The target is a bacterial DUF4314 domain-containing protein. Its modelled site spans strands, loops and a short stretch of helix, with many acidic side chains and a few nonpolar and aromatic ones.

Target sequence: MSNKTSKFRPGDIVRVLNGVRDPDFQANIGGWSGKVEEVDLIEDGSWLYTIVWDQDTLSVAGDDYESECERNNLDFERIYLEEKDLELIIISGSDNNDSFLA

Starting nanobody: QVQLQESGGGLVAAGGSLRLSCAASGNTIGIRTTGWYRQAPGKERELVASIISGGYANYADSVKGRFTISRDNAKNTVYLAMASLKPEDTAVYYCAAANSRGSSFWGNDEEDYDYWGQGTQVTVSS

Predicted starting complex, target first:
Amino acid sequence: MSNKTSKFRPGDIVRVLNGVRDPDFQANIGGWSGKVEEVDLIEDGSWLYTIVWDQDTLSVAGDDYESECERNNLDFERIYLEEKDLELIIISGSDNNDSFLA
Amino acid sequence: QVQLQESGGGLVAAGGSLRLSCAASGNTIGIRTTGWYRQAPGKERELVASIISGGYANYADSVKGRFTISRDNAKNTVYLAMASLKPEDTAVYYCAAANSRGSSFWGNDEEDYDYWGQGTQVTVSS
Repeated sequence: MSNKTSKFRPGDIVRVLNGVRDPDFQANIGGWSGKVEEVDLIEDGSWLYTIVWDQDTLSVAGDDYESECERNNLDFERIYLEEKDLELIIISGSDNNDSFLA
Repeated sequence: QVQLQESGGGLVAAGGSLRLSCAASGNTIGIRTTGWYRQAPGKERELVASIISGGYANYADSVKGRFTISRDNAKNTVYLAMASLKPEDTAVYYCAAANSRGSSFWGNDEEDYDYWGQGTQVTVSS
């Protein structure tokens, strides 16, 4: 019984691993971060995550990324990425530490 | 509003191939899932294949290995490449799209789909 439990859950803050490219138009998205919105199991048994980009990421991505998403009929605020492309930064709930203050 | 236009249906001999197209227009940014359904005479409509952005796809068991769903993001078009066609593939094929999934990611429940095309007939002669 592999992969019954996903590595991340809704509310977790994750970062895209170095070297990962946007699967739709191949932009380098390594180091980008956001919040897990949804977690889904795909047919091959892998976990797929809906990631909502954080404000810092959207600022770095800039108008060029937004325009490219619009040209491709994609939501620039969200992306689907596989578990292997992500790492955890903050556990869901985000009030487990003093990240806002420290 | 989203409009879906199917094309590519027709008559083909068993063992042949067809490619269906589904061109989407309107405000499509919110579409999460696009799928192909089919309905043979006297049968319930069934999911054939579905796809989301990033190219992740799901298939009915009856078509795995023979059909391939794909999308061209810039053209806002989803394709269904059908190979090794059999007489039992004869049906009206409908393109459908969902803003959000229902209770499951791939959604086999047609009530989860918000937009539907008019359908295109595929007839496979024996």

All structures and outcomes here are computer predictions, not measurements. Residues are numbered sequentially along each chain, not by an antibody scheme. Every mutation is in the binder, and each mutant is built on and compared with the incumbent, the best design so far.

Q: What does Thr28Pro do in CDR1?

A: Predicted affinity decreases. Thr28 only grazes target Asn73, and the mutant cannot be placed reliably. So faint a contact explains little, though proline may restrict the loop's backbone.

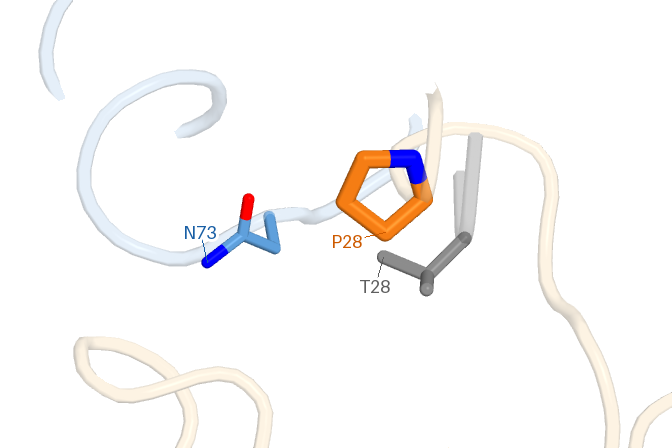
Thr28Pro beside target Asn73, with the old side chain gray, the new one orange and the target blue. In every panel, a dashed line is a polar contact in that particular model; some don't hold up in repeat predictions, and the text doesn't count them.

Q: How does Ile52Tyr+Trp106Phe, in CDR2 and CDR3, fare?

A: It comes out far behind in the prediction. In the incumbent, Ile52 rests against target Tyr80 and Trp106 against target Ile42, while the mutant has no dependable pose. Crowding at 52 or lost surface at 106 could be responsible.

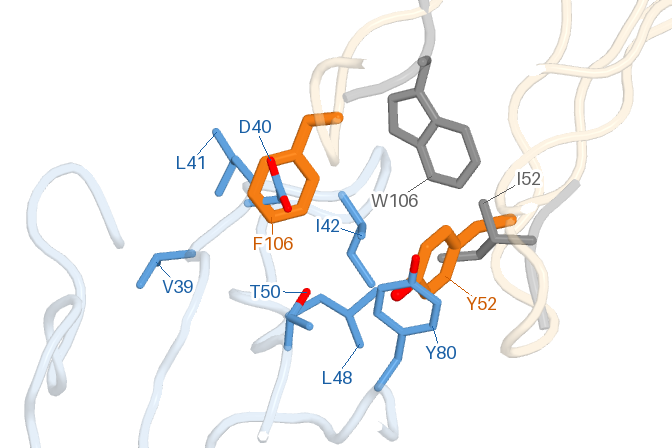
Ile52Tyr+Trp106Phe laid onto the earlier pose, near target Ile42, Leu48 and Tyr80.

Q: What follows from Ile29Tyr in CDR1?

A: Computed binding goes down. Isoleucine lies against target Asn73 and Leu74, whereas tyrosine hydrogen-bonds to target Asp75. The new bond apparently does not repay the lost packing.

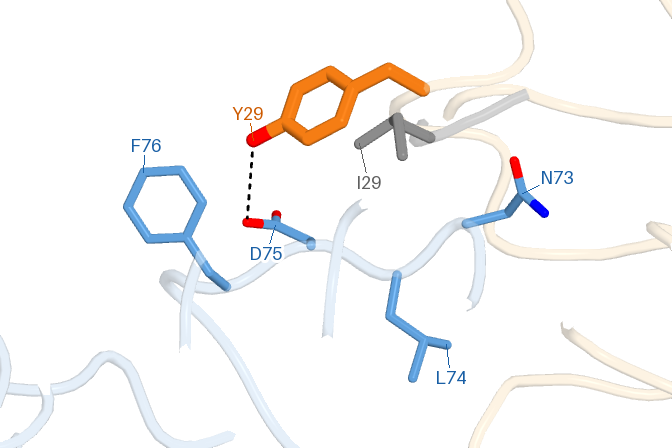
Ile29Tyr with target Asn73, Leu74, Asp75 and Phe76.

Q: What about Arg101Leu in CDR3?

A: Predicted affinity decreases sharply. Arg101 lies along target Glu38 and forms salt bridges with it and target Asp40. Leucine cannot pair with these acids, which probably explains why the mutant's placement becomes uncertain.

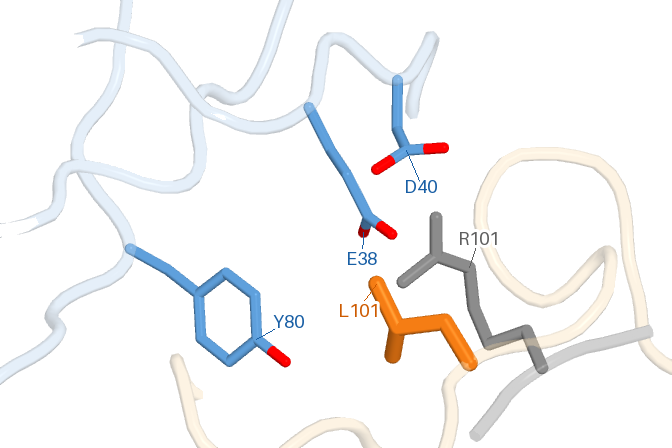
Arg101Leu laid onto the earlier pose, with target Glu38, Asp40 and Tyr80.

Q: How does Arg32Trp+Tyr56Arg, in CDR1 and CDR2, compare?

A: It underperforms heavily in silico. Arg32 only skims target Thr50 and Tyr80, but Tyr56 sits against target Ile42, Leu48 and Glu82, hydrogen-bonding to the last. No trustworthy pose emerges, and this mutant cannot separate the effects of its mutations.

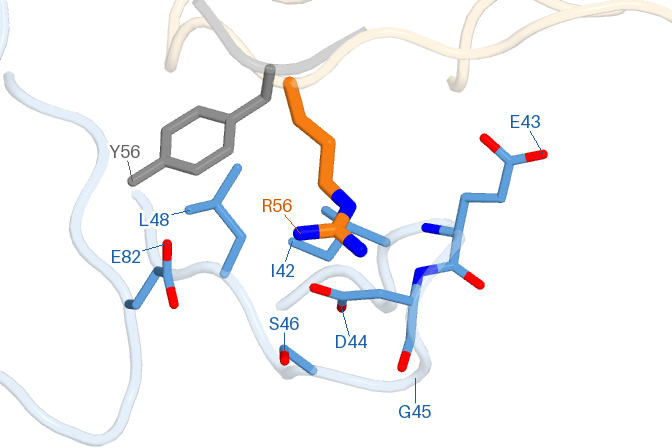
Tyr56Arg laid onto the earlier pose, near target Ile42, Leu48 and Glu82.

Q: What happens with Ser53Ile in CDR2?

A: Computed binding goes down steeply. Serine lightly touches target Asp24, Leu74 and Tyr80, and the mutant finds no settled position. A branched, nonpolar side chain may fit this partly polar spot poorly.

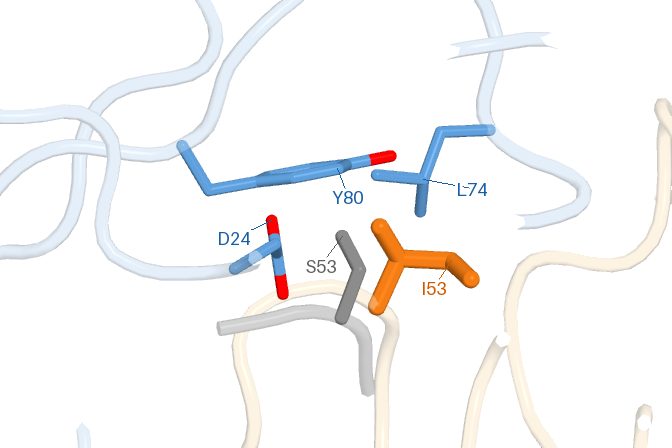
Ser53Ile with target Asp24, Leu74 and Tyr80.

Q: What does Tyr59Arg do in CDR2?

A: Predicted affinity increases, and this mutant becomes the incumbent. Tyrosine hardly reaches target Glu43, whereas arginine makes a salt bridge and a backbone hydrogen bond with it. Binder Tyr56 also gains contact with target Tyr80. Giving an underused acid a positive partner is the likely benefit.

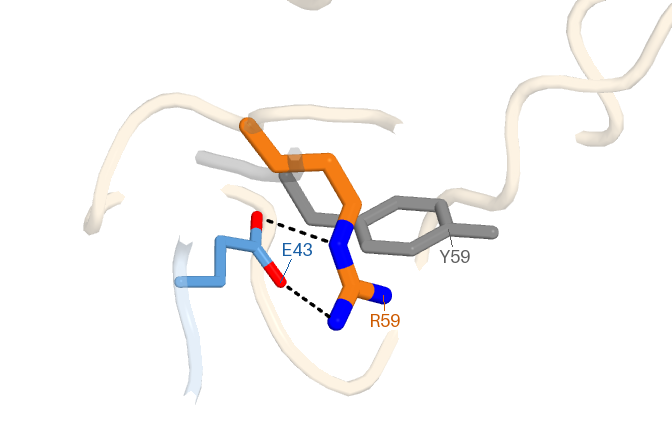
Tyr59Arg with target Glu43.

Q: Where does Tyr56Ala, in CDR2, land?

A: It comes out far behind in the prediction. The tyrosine now lies against target Leu48, Tyr80 and Glu82. Alanine's methyl group presumably cannot cover that surface, and the modelled complex becomes unreliable.

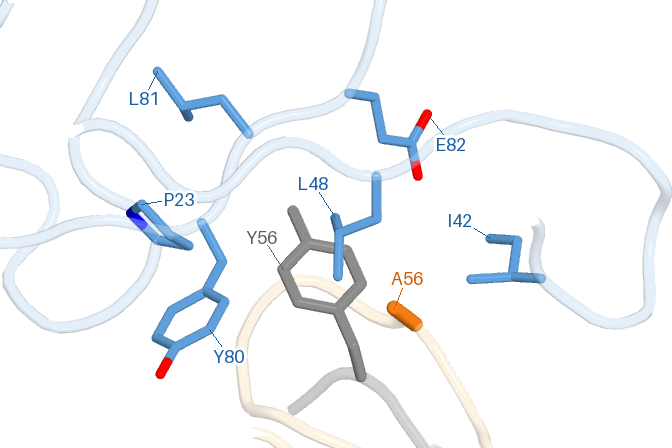
Tyr56Ala near target Leu48, Tyr80 and Glu82.

Q: And Gly54Leu, in the same loop?

A: Predicted affinity decreases greatly. Gly54 makes a backbone hydrogen bond to target Asp24, and the mutant has no convincing pose. Glycine may allow a close approach or a backbone turn that leucine does not.

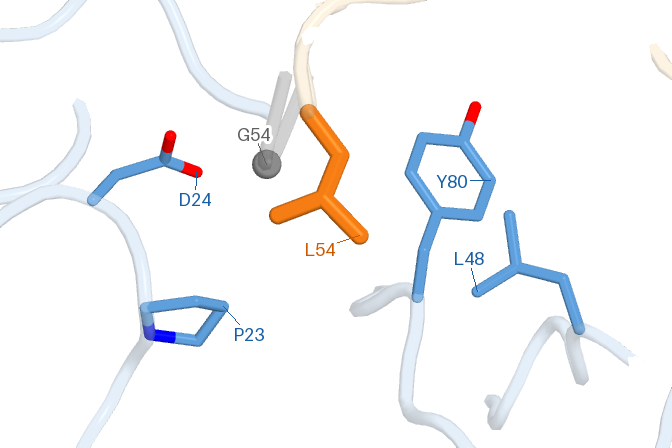
Gly54Leu with target Pro23, Asp24, Leu48 and Tyr80.

Q: How does Ser53Asp fare in CDR2?

A: Computed binding goes down a long way. In this incumbent Ser53 rests on target Tyr80, while the mutant's placement is uncertain. Repulsion from nearby target Asp24 is a plausible cause.

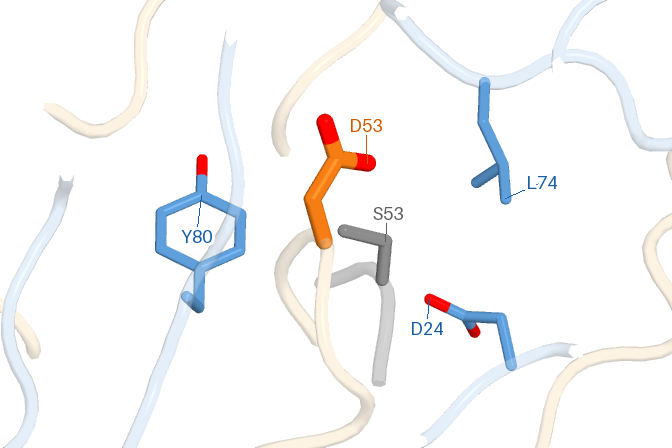
Ser53Asp laid onto the earlier pose, with target Asp24, Leu74 and Tyr80.

Q: What comes of Arg59Asp+Arg101Trp, in CDR2 and CDR3?

A: The pair underperforms severely in silico. It removes the arginines that pair with target Glu43 and Glu38, and no reliable pose remains. Lost charge pairing would fit the earlier results at both positions, though each mutation's share is unknown.

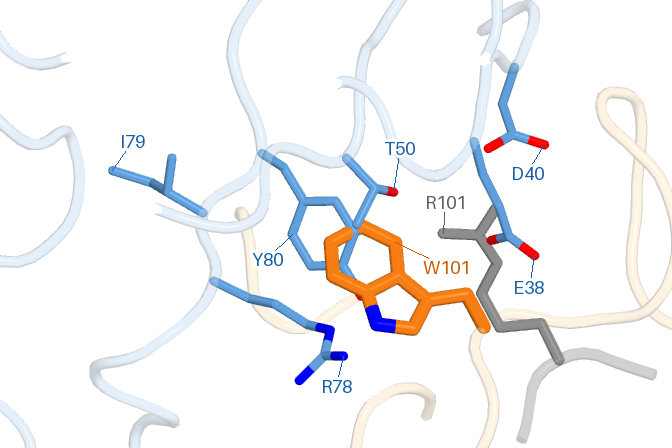
Arg101Trp laid onto the earlier pose, near target Glu38, Asp40 and Arg78.

Q: What does Tyr56Leu do in CDR2?

A: Predicted affinity decreases sharply. The ring that meets target Leu48, Tyr80 and Glu82 is gone, and the binder cannot be positioned with confidence. Nonpolar bulk alone seems no substitute for tyrosine's flat ring and hydroxyl.

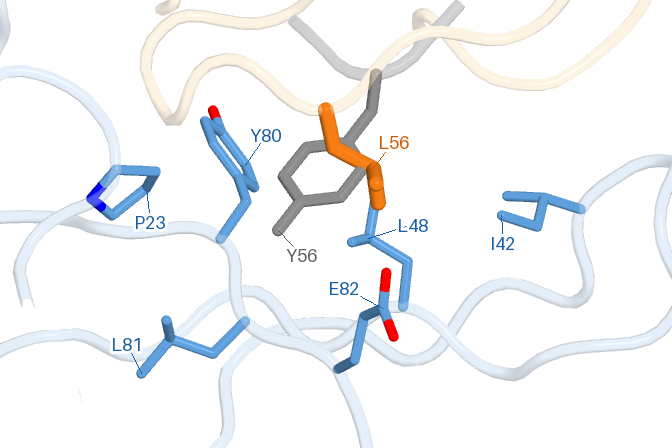
Tyr56Leu near target Leu48, Tyr80 and Glu82.

Q: How does Thr28Lys, in CDR1, compare?

A: Computed binding is about level, so the incumbent stays. Threonine brushes target Asn73, and lysine finds no lasting partner. Binder Phe105 gains contact with target Glu38, while binder Ile29 and Ser53 lose theirs with target Asn73 and Tyr80, respectively. Positive charge seems to add little without an acid to pair with.

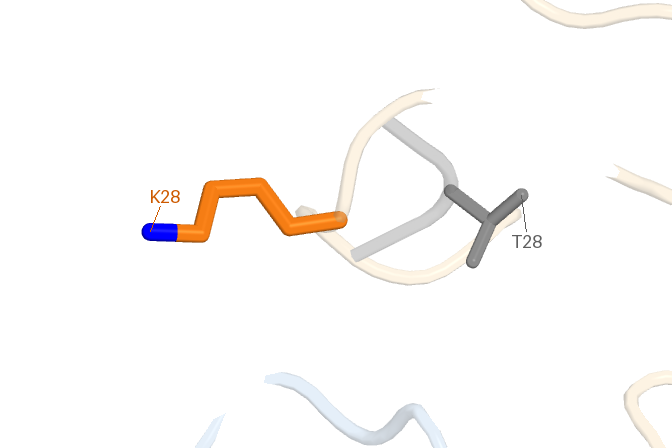
Thr28Lys with the old binder laid onto the new pose and no target residue near enough to draw.

Q: What happens with Ser53Val in CDR2?

A: It comes out behind in the prediction. Valine keeps serine's contact with target Tyr80 and adds target Leu74, but binder Gly54 loses its backbone hydrogen bond to target Asp24. Binder Tyr56 also trades contact with target Tyr80 for a hydrogen bond to target Glu82. The local gain appears to displace its neighbors.

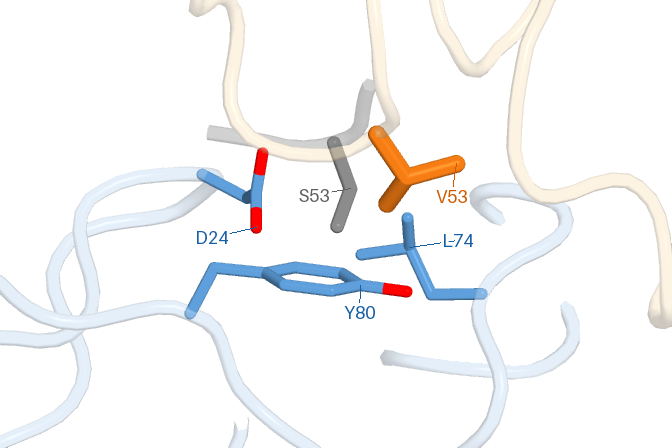
Ser53Val with target Asp24, Leu74 and Tyr80.

Q: What about Ser53Trp+Asn58Arg, both in CDR2?

A: This mutant underperforms in silico. Tryptophan extends beyond target Tyr80 to Leu74 and Asp75. Arg58 settles against target Glu43, which asparagine only grazes, while binder framework residue Lys64 loses its contact there. The added contacts do not explain the decline, and neither mutation can be singled out.

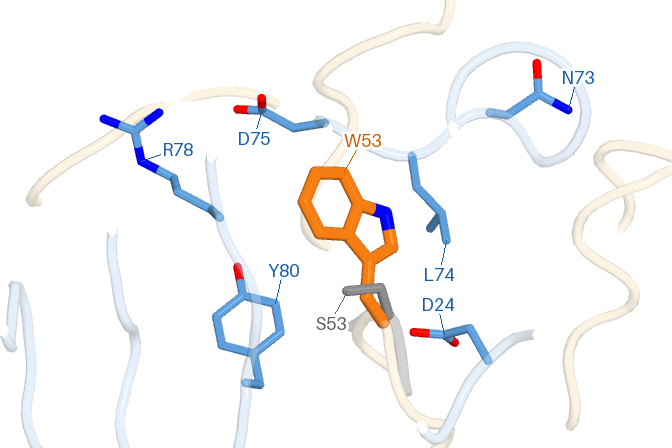
Ser53Trp near target Leu74, Asp75 and Tyr80.

Q: What follows from Phe105Ile in CDR3?

A: Computed binding goes up greatly, making this the incumbent. Phenylalanine lies against target Asp40, Leu48 and Tyr80. Isoleucine gives up Leu48, keeps the others and adds a backbone hydrogen bond to Asp40. Binder Arg101 also gains a hydrogen bond to the backbone of target Val39. The smaller side chain may let CDR3 sit closer to this strand.

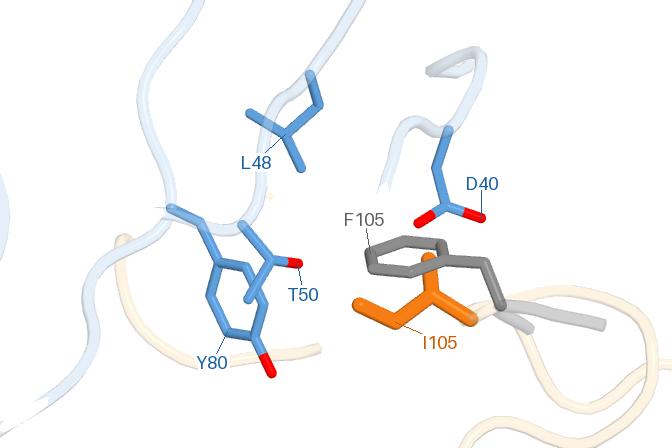
Phe105Ile with target Asp40, Leu48, Thr50 and Tyr80.

Q: How does Ile52Val+Ala57Phe fare in CDR2?

A: It comes out ahead in the prediction, and both mutations are carried forward. Valine preserves isoleucine's contact with target Tyr80, while phenylalanine leans on target Glu43, which alanine scarcely reaches. The added surface at 57, an easier fit at 52, or both could account for the gain.

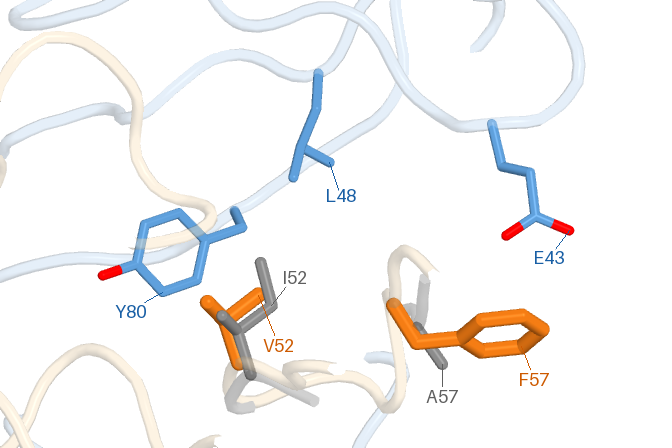
Ile52Val+Ala57Phe with target Glu43, Leu48 and Tyr80.

Q: What does Tyr56Arg do on its own in CDR2?

A: Predicted affinity decreases steeply. Arginine still touches target Leu48 and Glu82 and forms a salt bridge with the latter, but it loses target Tyr80. Binder Arg59 also loses its backbone hydrogen bond to target Glu43, and binder Arg101 its bond to the backbone of target Val39. Together with the alanine and leucine results, this suggests that tyrosine's shape matters more here than charge pairing.

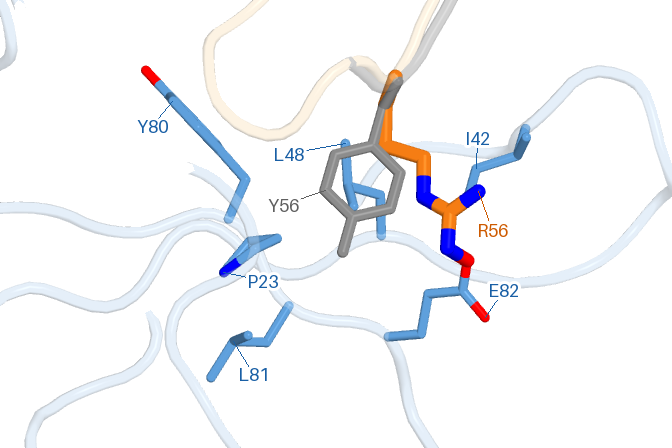
Tyr56Arg near target Leu48, Tyr80 and Glu82.

The best design overall is Ile52Val+Ala57Phe+Tyr59Arg+Phe105Ile. It far outperforms the starting nanobody in silico, and its interface is predicted with confidence.

Final sequence: QVQLQESGGGLVAAGGSLRLSCAASGNTIGIRTTGWYRQAPGKERELVASIVSGGYFNRADSVKGRFTISRDNAKNTVYLAMASLKPEDTAVYYCAAANSRGSSIWGNDEEDYDYWGQGTQVTVSS

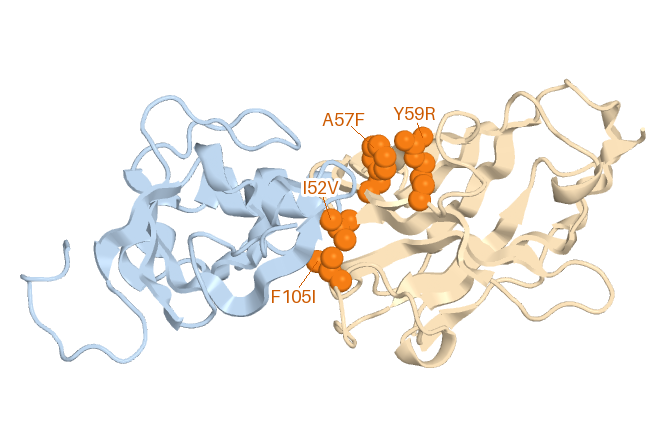
The whole final complex, with the target pale blue, the binder pale orange and the side chains that differ from the start as orange spheres.

Against this target, the predictions favor positive charges placed where they meet particular acids: binder Arg101 at target Glu38 and Asp40, and binder Arg59 at target Glu43. In the final model binder Arg32 also pairs with target Glu37 and Glu38, although it lies near the like charge of target Arg78 and is never tested alone.

Around target Tyr80, they favor tyrosine at binder position 56, isoleucine over phenylalanine at 105, and valine at 52 together with phenylalanine at 57. Small residues suit the CDR2 turn, with Ser53 beside target Tyr80 and Gly54 bonding to target Asp24. At the flanks, binder Ile29 covers the target loop around Leu74, and binder Trp106 covers target Ile42 and Leu48.

The predictions disfavor replacing binder Tyr56 or Arg101, enlarging Ser53 or Gly54, and putting an acid at 53, proline at 28 or tyrosine at 29. A new contact, even a salt bridge, tends to be a poor trade in these models when it costs existing packing or backbone hydrogen bonds.